Interviewer: Which surface of the target does the binder cover?

Designer: A stretch of helix, the loop after it and the start of the next helix, on a PapB/FocB family fimbrial expression transcriptional regulator from Shewanella sp. Actino-trap-3. The binder is a nanobody. All structures and binding effects here come from computer prediction, not from laboratory measurement.

Interviewer: Each chain is numbered sequentially, without an antibody numbering scheme.

The target is: MNYLIQGGEPAERLQLLLQLTRIDSVEVIEALRSHYIYGLSKGNAAAVNCIEKSNLTRAIQRINEVAEVIEKVKALDWNKFGYKFEPREVA

The starting nanobody is: QVQLVESGGGLVQAGGSLRLSCAASGIRLDVYNLAWYRQDPGKQRALVARIDVLGDTTYDDSVKGRFTISRDNAKNTVHLQMNSLKPEDTAVYYCNAEKPARDLEYWGQGTQVTVSS

The predicted pose of the binder on its target:
Amino acid sequence: MNYLIQGGEPAERLQLLLQLTRIDSVEVIEALRSHYIYGLSKGNAAAVNCIEKSNLTRAIQRINEVAEVIEKVKALDWNKFGYKFEPREVA
Amino acid sequence: QVQLVESGGGLVQAGGSLRLSCAASGIRLDVYNLAWYRQDPGKQRALVARIDVLGDTTYDDSVKGRFTISRDNAKNTVHLQMNSLKPEDTAVYYCNAEKPARDLEYWGQGTQVTVSS
């Protein structure tokens, strides 16, 4: 199940999700950005960033595992509060 | 392989300003919470200023209104603008990059700031 959208992810969402992973490689992070922010296929995103497609596939799986848990927390919050989330001010 | 390197420290007279910079290699700072800490002799490092990935900042009360933390994700740097410096601001200042999972935390080697009266 995909919890992220190829070419449709805001940079801020990807940044927050990456904070919850141990993904630290500059090249892998840039490949994730190429795929999720800029819309390249997995193969092309891996190639332009000089990593194996299997490394990108593992990273995609890790970030989707994190996103899945977050979506479940959001669903529980929705059931309890509805649309009562207050936007956080960014300094 | 991962390095955080501070610069911009030095000797300045009270009332003066310094701008500390921290440049990273081997990691992307844009996925880390960033901070400046200070260390006085014989004490543990103390938080001075912190900025999260969305740009939300937190300051120690003693520096509010005088210090400004900022991040430049394109240059992979974090900065501390230190204005209206006082002799009590004298310390070694360290930059810090941390993810919420405590296993991923990096520190610089520190830069000395000395404020003379």
């Amino acid at each position: 199940m995909n919890y992220l959208i190829q070419g449709g992810e805001p940079a801020e969402r990807l940044q927050l999700l990456l904070q919850l992973t141990r993904i630290d490689s500059v090249e892998v992070i840039e490949a994730l950005r190429s795929h999720y922010i800029y819309g390249l296929s997995k193969g092309n995103a891996a190639a332009v960033n000089c990593i194996e497609k299997s490394n990108l596939t593992r990273a995609i799986q890790r970030i989707n595992e994190v996103a899945e848990v977050i979506e479940k927390v959001k669903a529980l919050d929705w059931n309890k509060f509805g649309y009562k989330f207050e936007p956080r001010e960014v300094a | 392989q991962v390095q955080l390197v501070e610069s911009g420290g030095g000797l300045v007279q009270a009332g003066g300003s310094l701008r500390l910079s921290c440049a990273a290699s081997g990691i992307r700072l844009d996925v880390y919470n960033l901070a400046w800490y200070r260390q006085d002799p014989g004490k543990q490092r103390a938080l001075v200023a912190r900025i999260d990935v969305l740009g939300d900042t937190t300051y120690d009360d003693s520096v509010k209104g005088r210090f400004t933390i900022s991040r430049d994700n394109a240059k992979n740097t974090v900065h501390l603008q230190m204005n209206s410096l006082k002799p009590e601001d004298t310390a070694v200042y360290y930059c810090n990059a941390e993810k919420p999972a405590r296993d991923l935390e990096y520190w610089g080697q520190g830069t000395q700031v000395t404020v003379s009266s």

What does p.Arg28Ser do?

Designer: The binder's Arg28, in CDR1, rests on target Val26 and Ile29 and forms a salt bridge with Glu30, though it lies near the like-charged Arg33. With serine, predicted binding is weaker. No reliable pose emerges, but serine is probably too short and uncharged to replace those contacts.

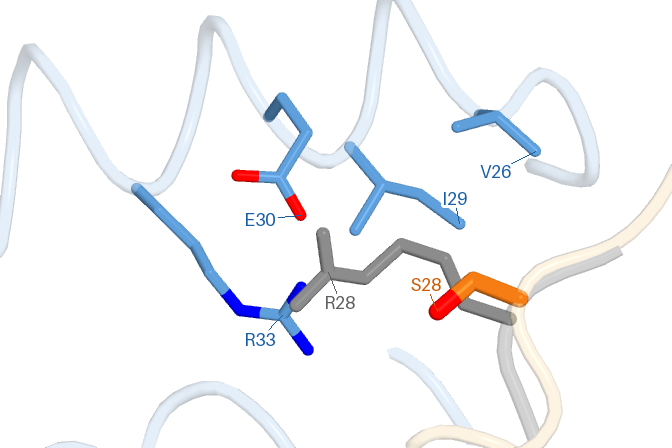
The p.Arg28Ser edit near target Val26, Ile29, Glu30 and Arg33, with the old side chain gray, the new one orange and target residues blue. Only one of the repeated predictions is pictured each time, with dashes for its possible hydrogen bonds; the discussion ignores those that don't recur across predictions.

Interviewer: And p.Gly26Arg, in the same loop?

Designer: The glycine only grazes target Asp24 and Val26. The edit is predicted to strengthen binding, and this becomes the working design. Binder Arg26 makes a backbone-to-backbone hydrogen bond with target Val26, and binder Arg28 makes one with Asp24. The binder's Val31 also settles against Asp24 and Ile29. The benefit may come from how the loop sits, since the new bonds involve the main chain.

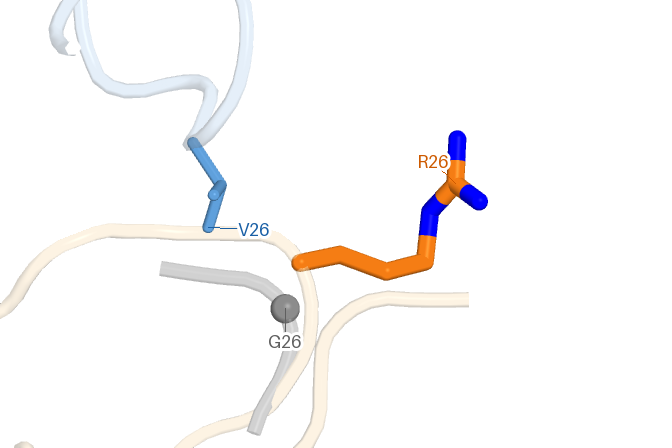
The p.Gly26Arg edit beside target Val26.

Interviewer: What about p.Val53Leu, in CDR2?

Designer: The valine lies against target Leu16 and Gln19. Leucine ranks lower. It reaches target Gln15 as well, but CDR1 loses the backbone bonds it has just gained. Leucine's shape may shift the binder enough to disturb that loop.

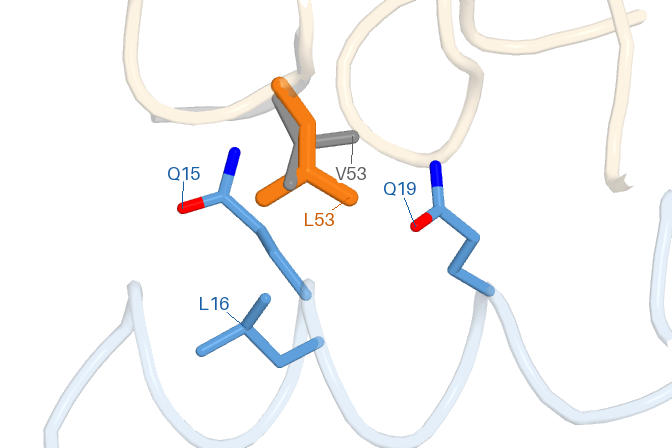
The p.Val53Leu edit with target Gln15, Leu16 and Gln19.

Interviewer: How does p.Pro100Phe fare in CDR3?

Designer: The proline has only glancing contact with target Gln19. Phenylalanine brings a large predicted loss, and the complex cannot be placed with confidence. The ring may not fit, and the loop may miss proline's rigidity.

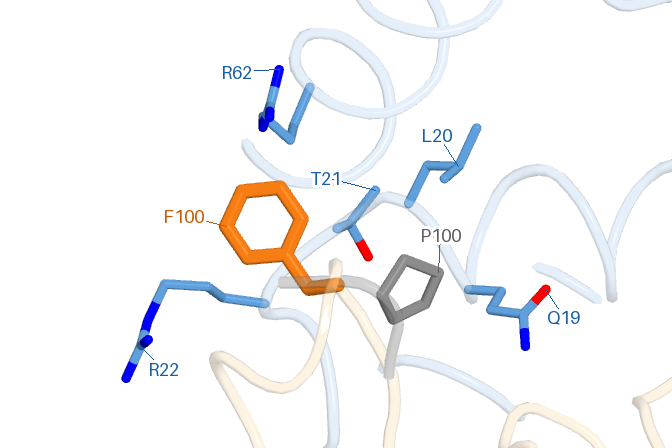
The p.Pro100Phe edit near target Gln19, Leu20, Thr21 and Arg22.

Interviewer: What happens with p.Val31Ser?

Designer: The binder's Val31 nestles against target Leu18, Asp24 and Ile29. Predicted binding is weaker with serine. It keeps Leu18 and adds a backbone hydrogen bond to target Gln19, but lets go of Asp24 and Ile29, and the backbone bonds from binder Arg26 and Arg28 disappear. A small polar group seems a poor filler for this largely hydrophobic spot.

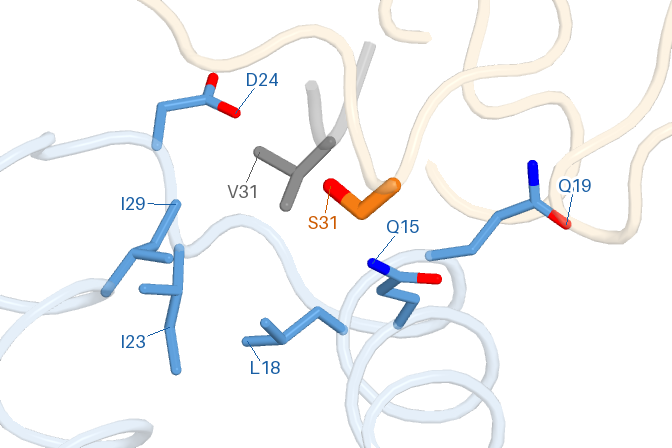
The p.Val31Ser edit among target Leu18, Gln19, Asp24 and Ile29.

Interviewer: And p.Arg102Val?

Designer: This CDR3 arginine has no consistent contact with the target. The ranking is essentially unchanged, so the working design keeps arginine. Valine leans on target Thr21 and Arg22 and forms a backbone hydrogen bond to Arg22, while binder Arg26 and Arg28 lose their backbone bonds. Those changes may cancel out.

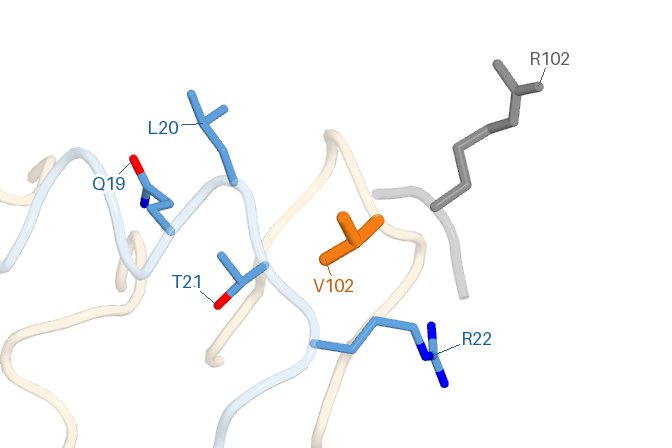
The p.Arg102Val edit near target Thr21 and Arg22, with the old binder laid onto the new pose.

Interviewer: What does p.Lys99Met do?

Designer: The binder's Lys99 hydrogen-bonds to the backbone of target Leu18, Thr21 and Ile23, and lies along Gln19. Methionine is predicted to weaken binding sharply, leaving no dependable pose. Lysine's charged tip suits the carbonyl oxygens exposed where a helix ends. Methionine has similar reach but cannot donate those bonds, which likely explains the loss.

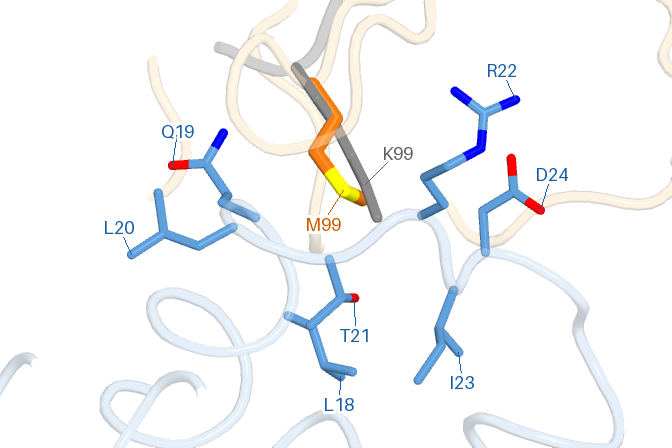
The p.Lys99Met edit near target Leu18, Gln19, Thr21 and Ile23, with the variant laid onto the earlier design's pose.

Interviewer: How about p.Val31Ala?

Designer: This trims the valine that touches target Leu18, Asp24 and Ile29. The design ranks far lower, and its pose is uncertain. A methyl group probably leaves the space underfilled. Serine is small too, but its hydrogen bond may soften the loss.

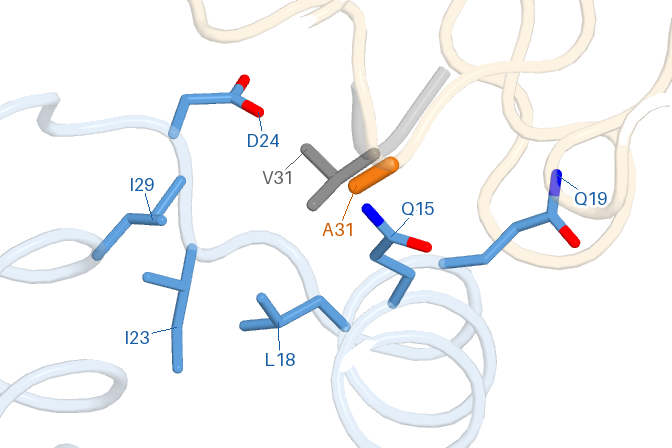
The p.Val31Ala edit near target Leu18, Asp24 and Ile29.

Interviewer: And p.Leu54Glu, in CDR2?

Designer: The leucine sits on target Glu12 and Leu16. The predicted loss is large, with no trustworthy structure to inspect. Glutamate would put a negative charge beside Glu12 and take away the hydrophobic partner of Leu16, and either could be costly.

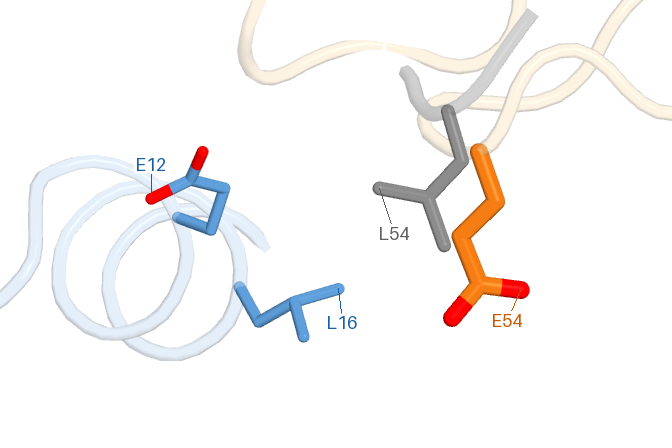
The p.Leu54Glu edit beside target Glu12 and Leu16.

Interviewer: What comes of p.Val31Gln?

Designer: A longer, polar side chain replaces the valine against target Leu18, Asp24 and Ile29. Predicted binding is much weaker, and no convincing pose is found. Together with serine and alanine, this suggests the spot needs both valine's compact bulk and its nonpolar surface.

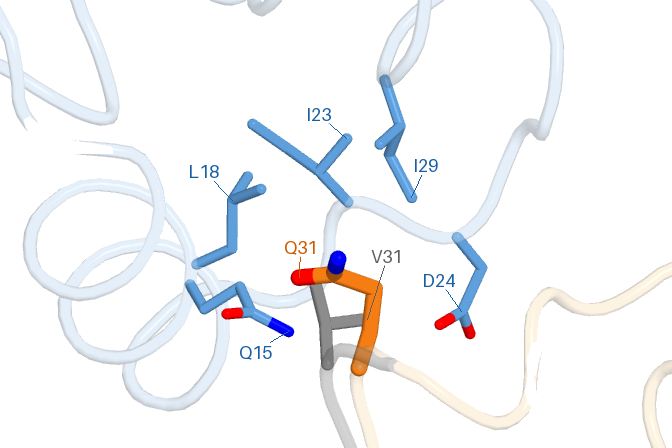
The p.Val31Gln edit near target Leu18, Asp24 and Ile29.

Interviewer: What about p.Pro100Ala?

Designer: The proline just brushes target Gln19. Alanine ranks lower, although it brushes Gln19 in the same way, so the contacts do not explain the result. Since phenylalanine also loses, proline may help hold CDR3 in shape next to binder Lys99.

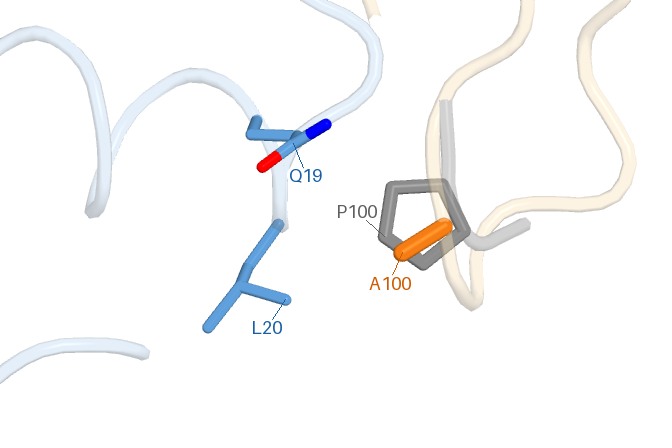
The p.Pro100Ala edit near target Gln19 and Leu20.

Interviewer: How does p.Lys99Tyr do?

Designer: It replaces the lysine bonded to the backbone of target Leu18, Thr21 and Ile23. The result is a large predicted loss, without a credible pose. Tyrosine can donate a hydrogen bond, but a neutral hydroxyl on a rigid ring seems no better than methionine at standing in for a charged amine.

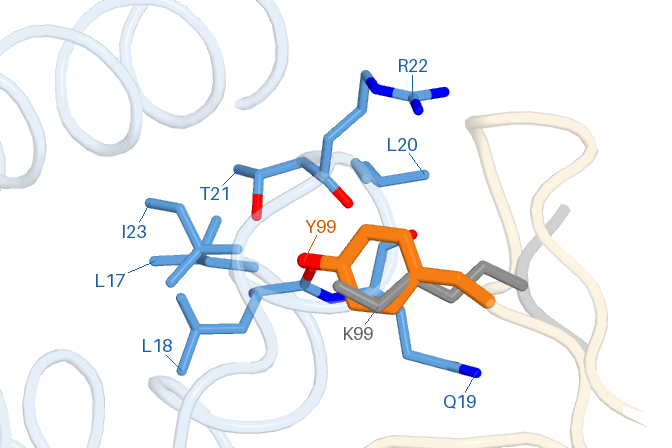
The p.Lys99Tyr edit near target Leu18, Thr21 and Ile23, with the variant laid onto the earlier design's pose.

Interviewer: And p.Val53Ile?

Designer: This is again the valine on target Leu16 and Gln19. Predicted binding is stronger, and isoleucine joins Arg26 in the working design. It keeps both contacts and extends to target Gln15, as leucine does, but CDR1 retains its backbone bonds. Isoleucine branches close to the backbone like valine, which may let it add surface without shifting the binder.

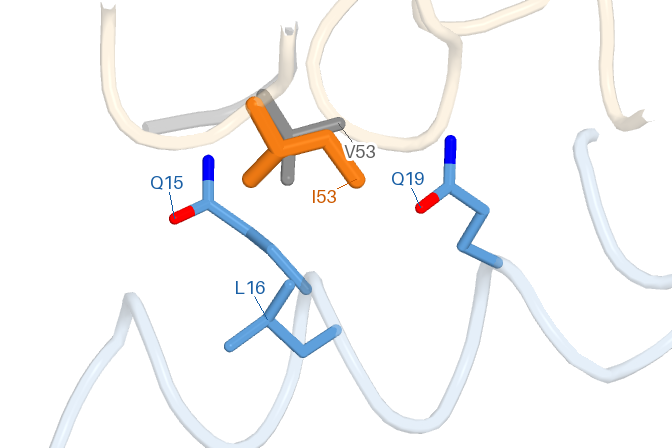
The p.Val53Ile edit with target Gln15, Leu16 and Gln19.

Interviewer: What does p.Asp30Arg change?

Designer: The binder's Asp30 rests on target Gln15 and hydrogen-bonds to it through side chain and backbone. The edit is predicted to weaken binding. Arginine still touches Gln15 but loses the hydrogen bonds, and it brings its positive charge up against target Arg33. Binder Arg28 also loses its backbone bond to Asp24. Repulsion and lost bonds plausibly both contribute.

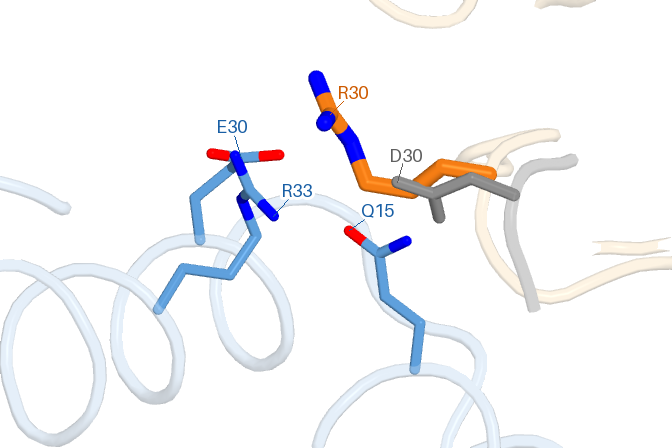
The p.Asp30Arg edit near target Gln15, Glu30 and Arg33.

Interviewer: How does p.Arg28Ser behave in the present working design?

Designer: Here the arginine has a backbone bond to target Asp24, besides its contacts with Val26, Ile29 and Glu30. Serine again ranks lower. The backbone bond survives, and binder Asp30 gains a salt bridge with target Arg33, but the packing and the Glu30 salt bridge are gone. Those appear to outweigh the drawback of an arginine near Arg33.

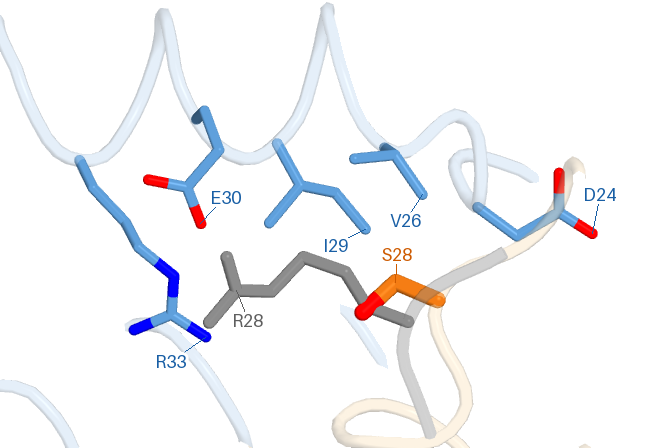
The p.Arg28Ser edit with target Asp24, Val26, Ile29, Glu30 and Arg33.

Interviewer: And p.Arg102Val, now that the binder has Ile53?

Designer: In this setting the arginine lies against target Leu20, Thr21 and Arg22. Valine gives a predicted gain and is carried forward. It touches Thr21 and Arg22 and makes the backbone bond to Arg22 as before, but this time binder Arg26 and Arg28 keep their backbone bonds, although Asp30 loses its own to target Gln15. Ile53 may steady the pose so that CDR3 can gain at less cost to CDR1.

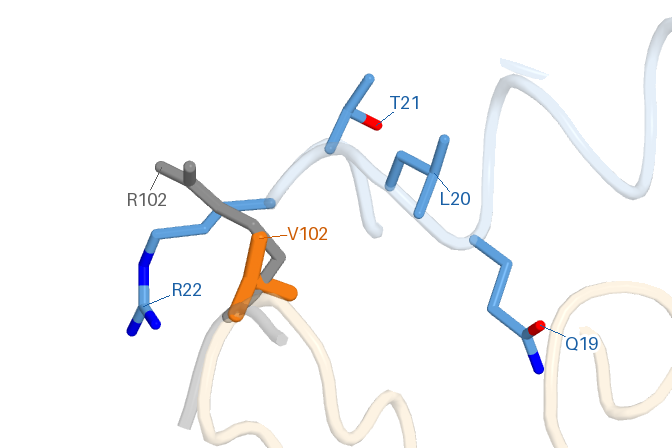
The p.Arg102Val edit with target Leu20, Thr21 and Arg22.

Interviewer: What about p.Tyr32Phe?

Designer: The binder's Tyr32 hydrogen-bonds to target Asp24. Without the hydroxyl the design ranks higher, so phenylalanine enters the working design. Its ring now rests on Asp24, as does binder Leu104, and binder Val102 reaches target Leu20. Binder Tyr106 still hydrogen-bonds to Asp24, so the lost bond may be dispensable and closer packing more useful.

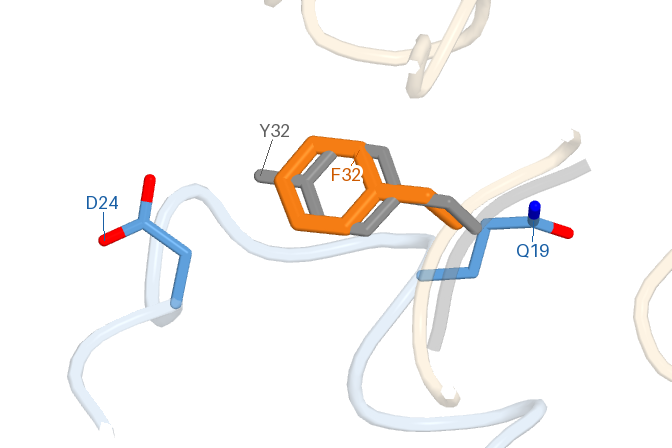
The p.Tyr32Phe edit near target Gln19 and Asp24.

Interviewer: How does p.Ile53Thr fare?

Designer: The isoleucine covers target Gln15, Leu16 and Gln19. Predicted binding is far weaker. Threonine hydrogen-bonds to Gln19 but leaves Gln15 and Leu16. Binder Asn33 loses its own bond to Gln19, and binder Asp30 and Val31 stop packing against Gln15. Threonine branches like valine and isoleucine, so shape alone seems insufficient: the side chain should also be hydrophobic.

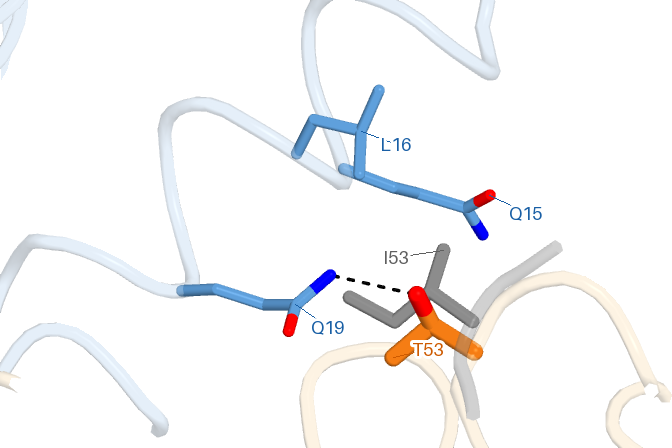
The p.Ile53Thr edit with target Gln15, Leu16 and Gln19.

Interviewer: And p.Arg26Asn?

Designer: The binder's Arg26 pairs its backbone with that of target Val26. Asparagine ranks far lower. It only skims target Asp24 and Val26, much as glycine does, and binder Arg28 loses its backbone bond too. Arginine appears to favor a loop arrangement that the other two do not, though the contacts do not show why.

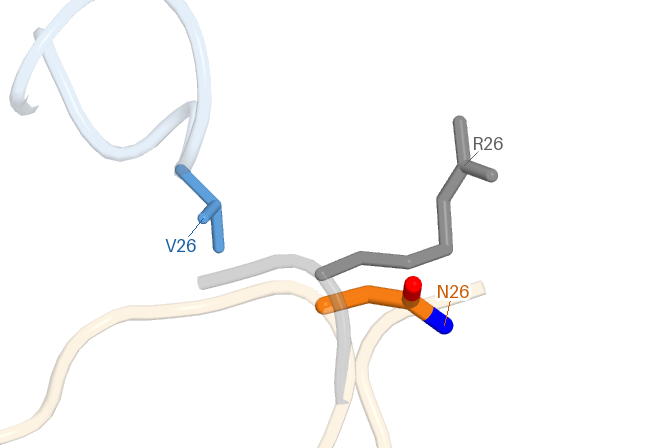
The p.Arg26Asn edit beside target Val26.

Interviewer: Which design is the best overall?

Designer: The one carrying p.Gly26Arg + p.Val53Ile + p.Arg102Val + p.Tyr32Phe. It ranks far higher than the start, and its interface is predicted with confidence.

Its sequence is: QVQLVESGGGLVQAGGSLRLSCAASRIRLDVFNLAWYRQDPGKQRALVARIDILGDTTYDDSVKGRFTISRDNAKNTVHLQMNSLKPEDTAVYYCNAEKPAVDLEYWGQGTQVTVSS

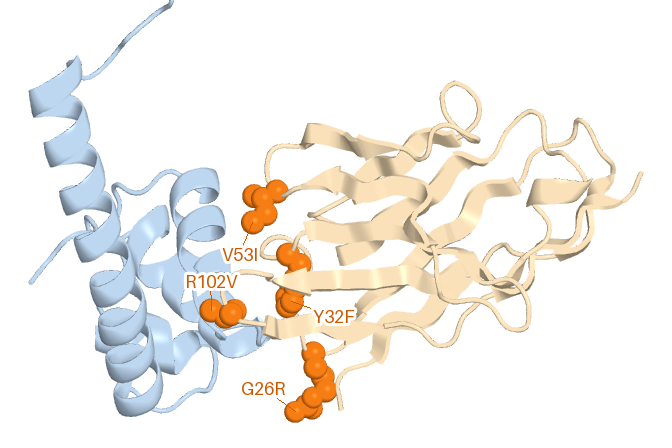
The whole final complex, with the target pale blue, the binder pale orange and the side chains that differ from the start as orange spheres.

Interviewer: So what does this target want from a binder?

Designer: The predictions favor a lysine at binder position 99, bonding to the target backbone at Leu18, Thr21 and Ile23, with proline beside it at 100. They favor fitted hydrophobic side chains: valine at 31 against target Leu18 and Ile29, isoleucine at 53 across Gln15, Leu16 and Gln19, and leucine at 54 on Glu12 and Leu16. Phenylalanine at 32 suits target Asp24, and valine at 102 suits the loop around Arg22, at least once Ile53 is present.

In CDR1, they favor arginine at 26 for backbone pairing, arginine at 28 to reach target Glu30, and aspartate at 30 to bond with Gln15. The changes they disfavor are shrinking position 31, putting polar groups at 31 or 53, removing the charge at 99, and placing like charges at 54 beside target Glu12 or at 30 beside target Arg33. An added contact is also a poor bargain in these predictions when it costs CDR1 its backbone bonds to the target.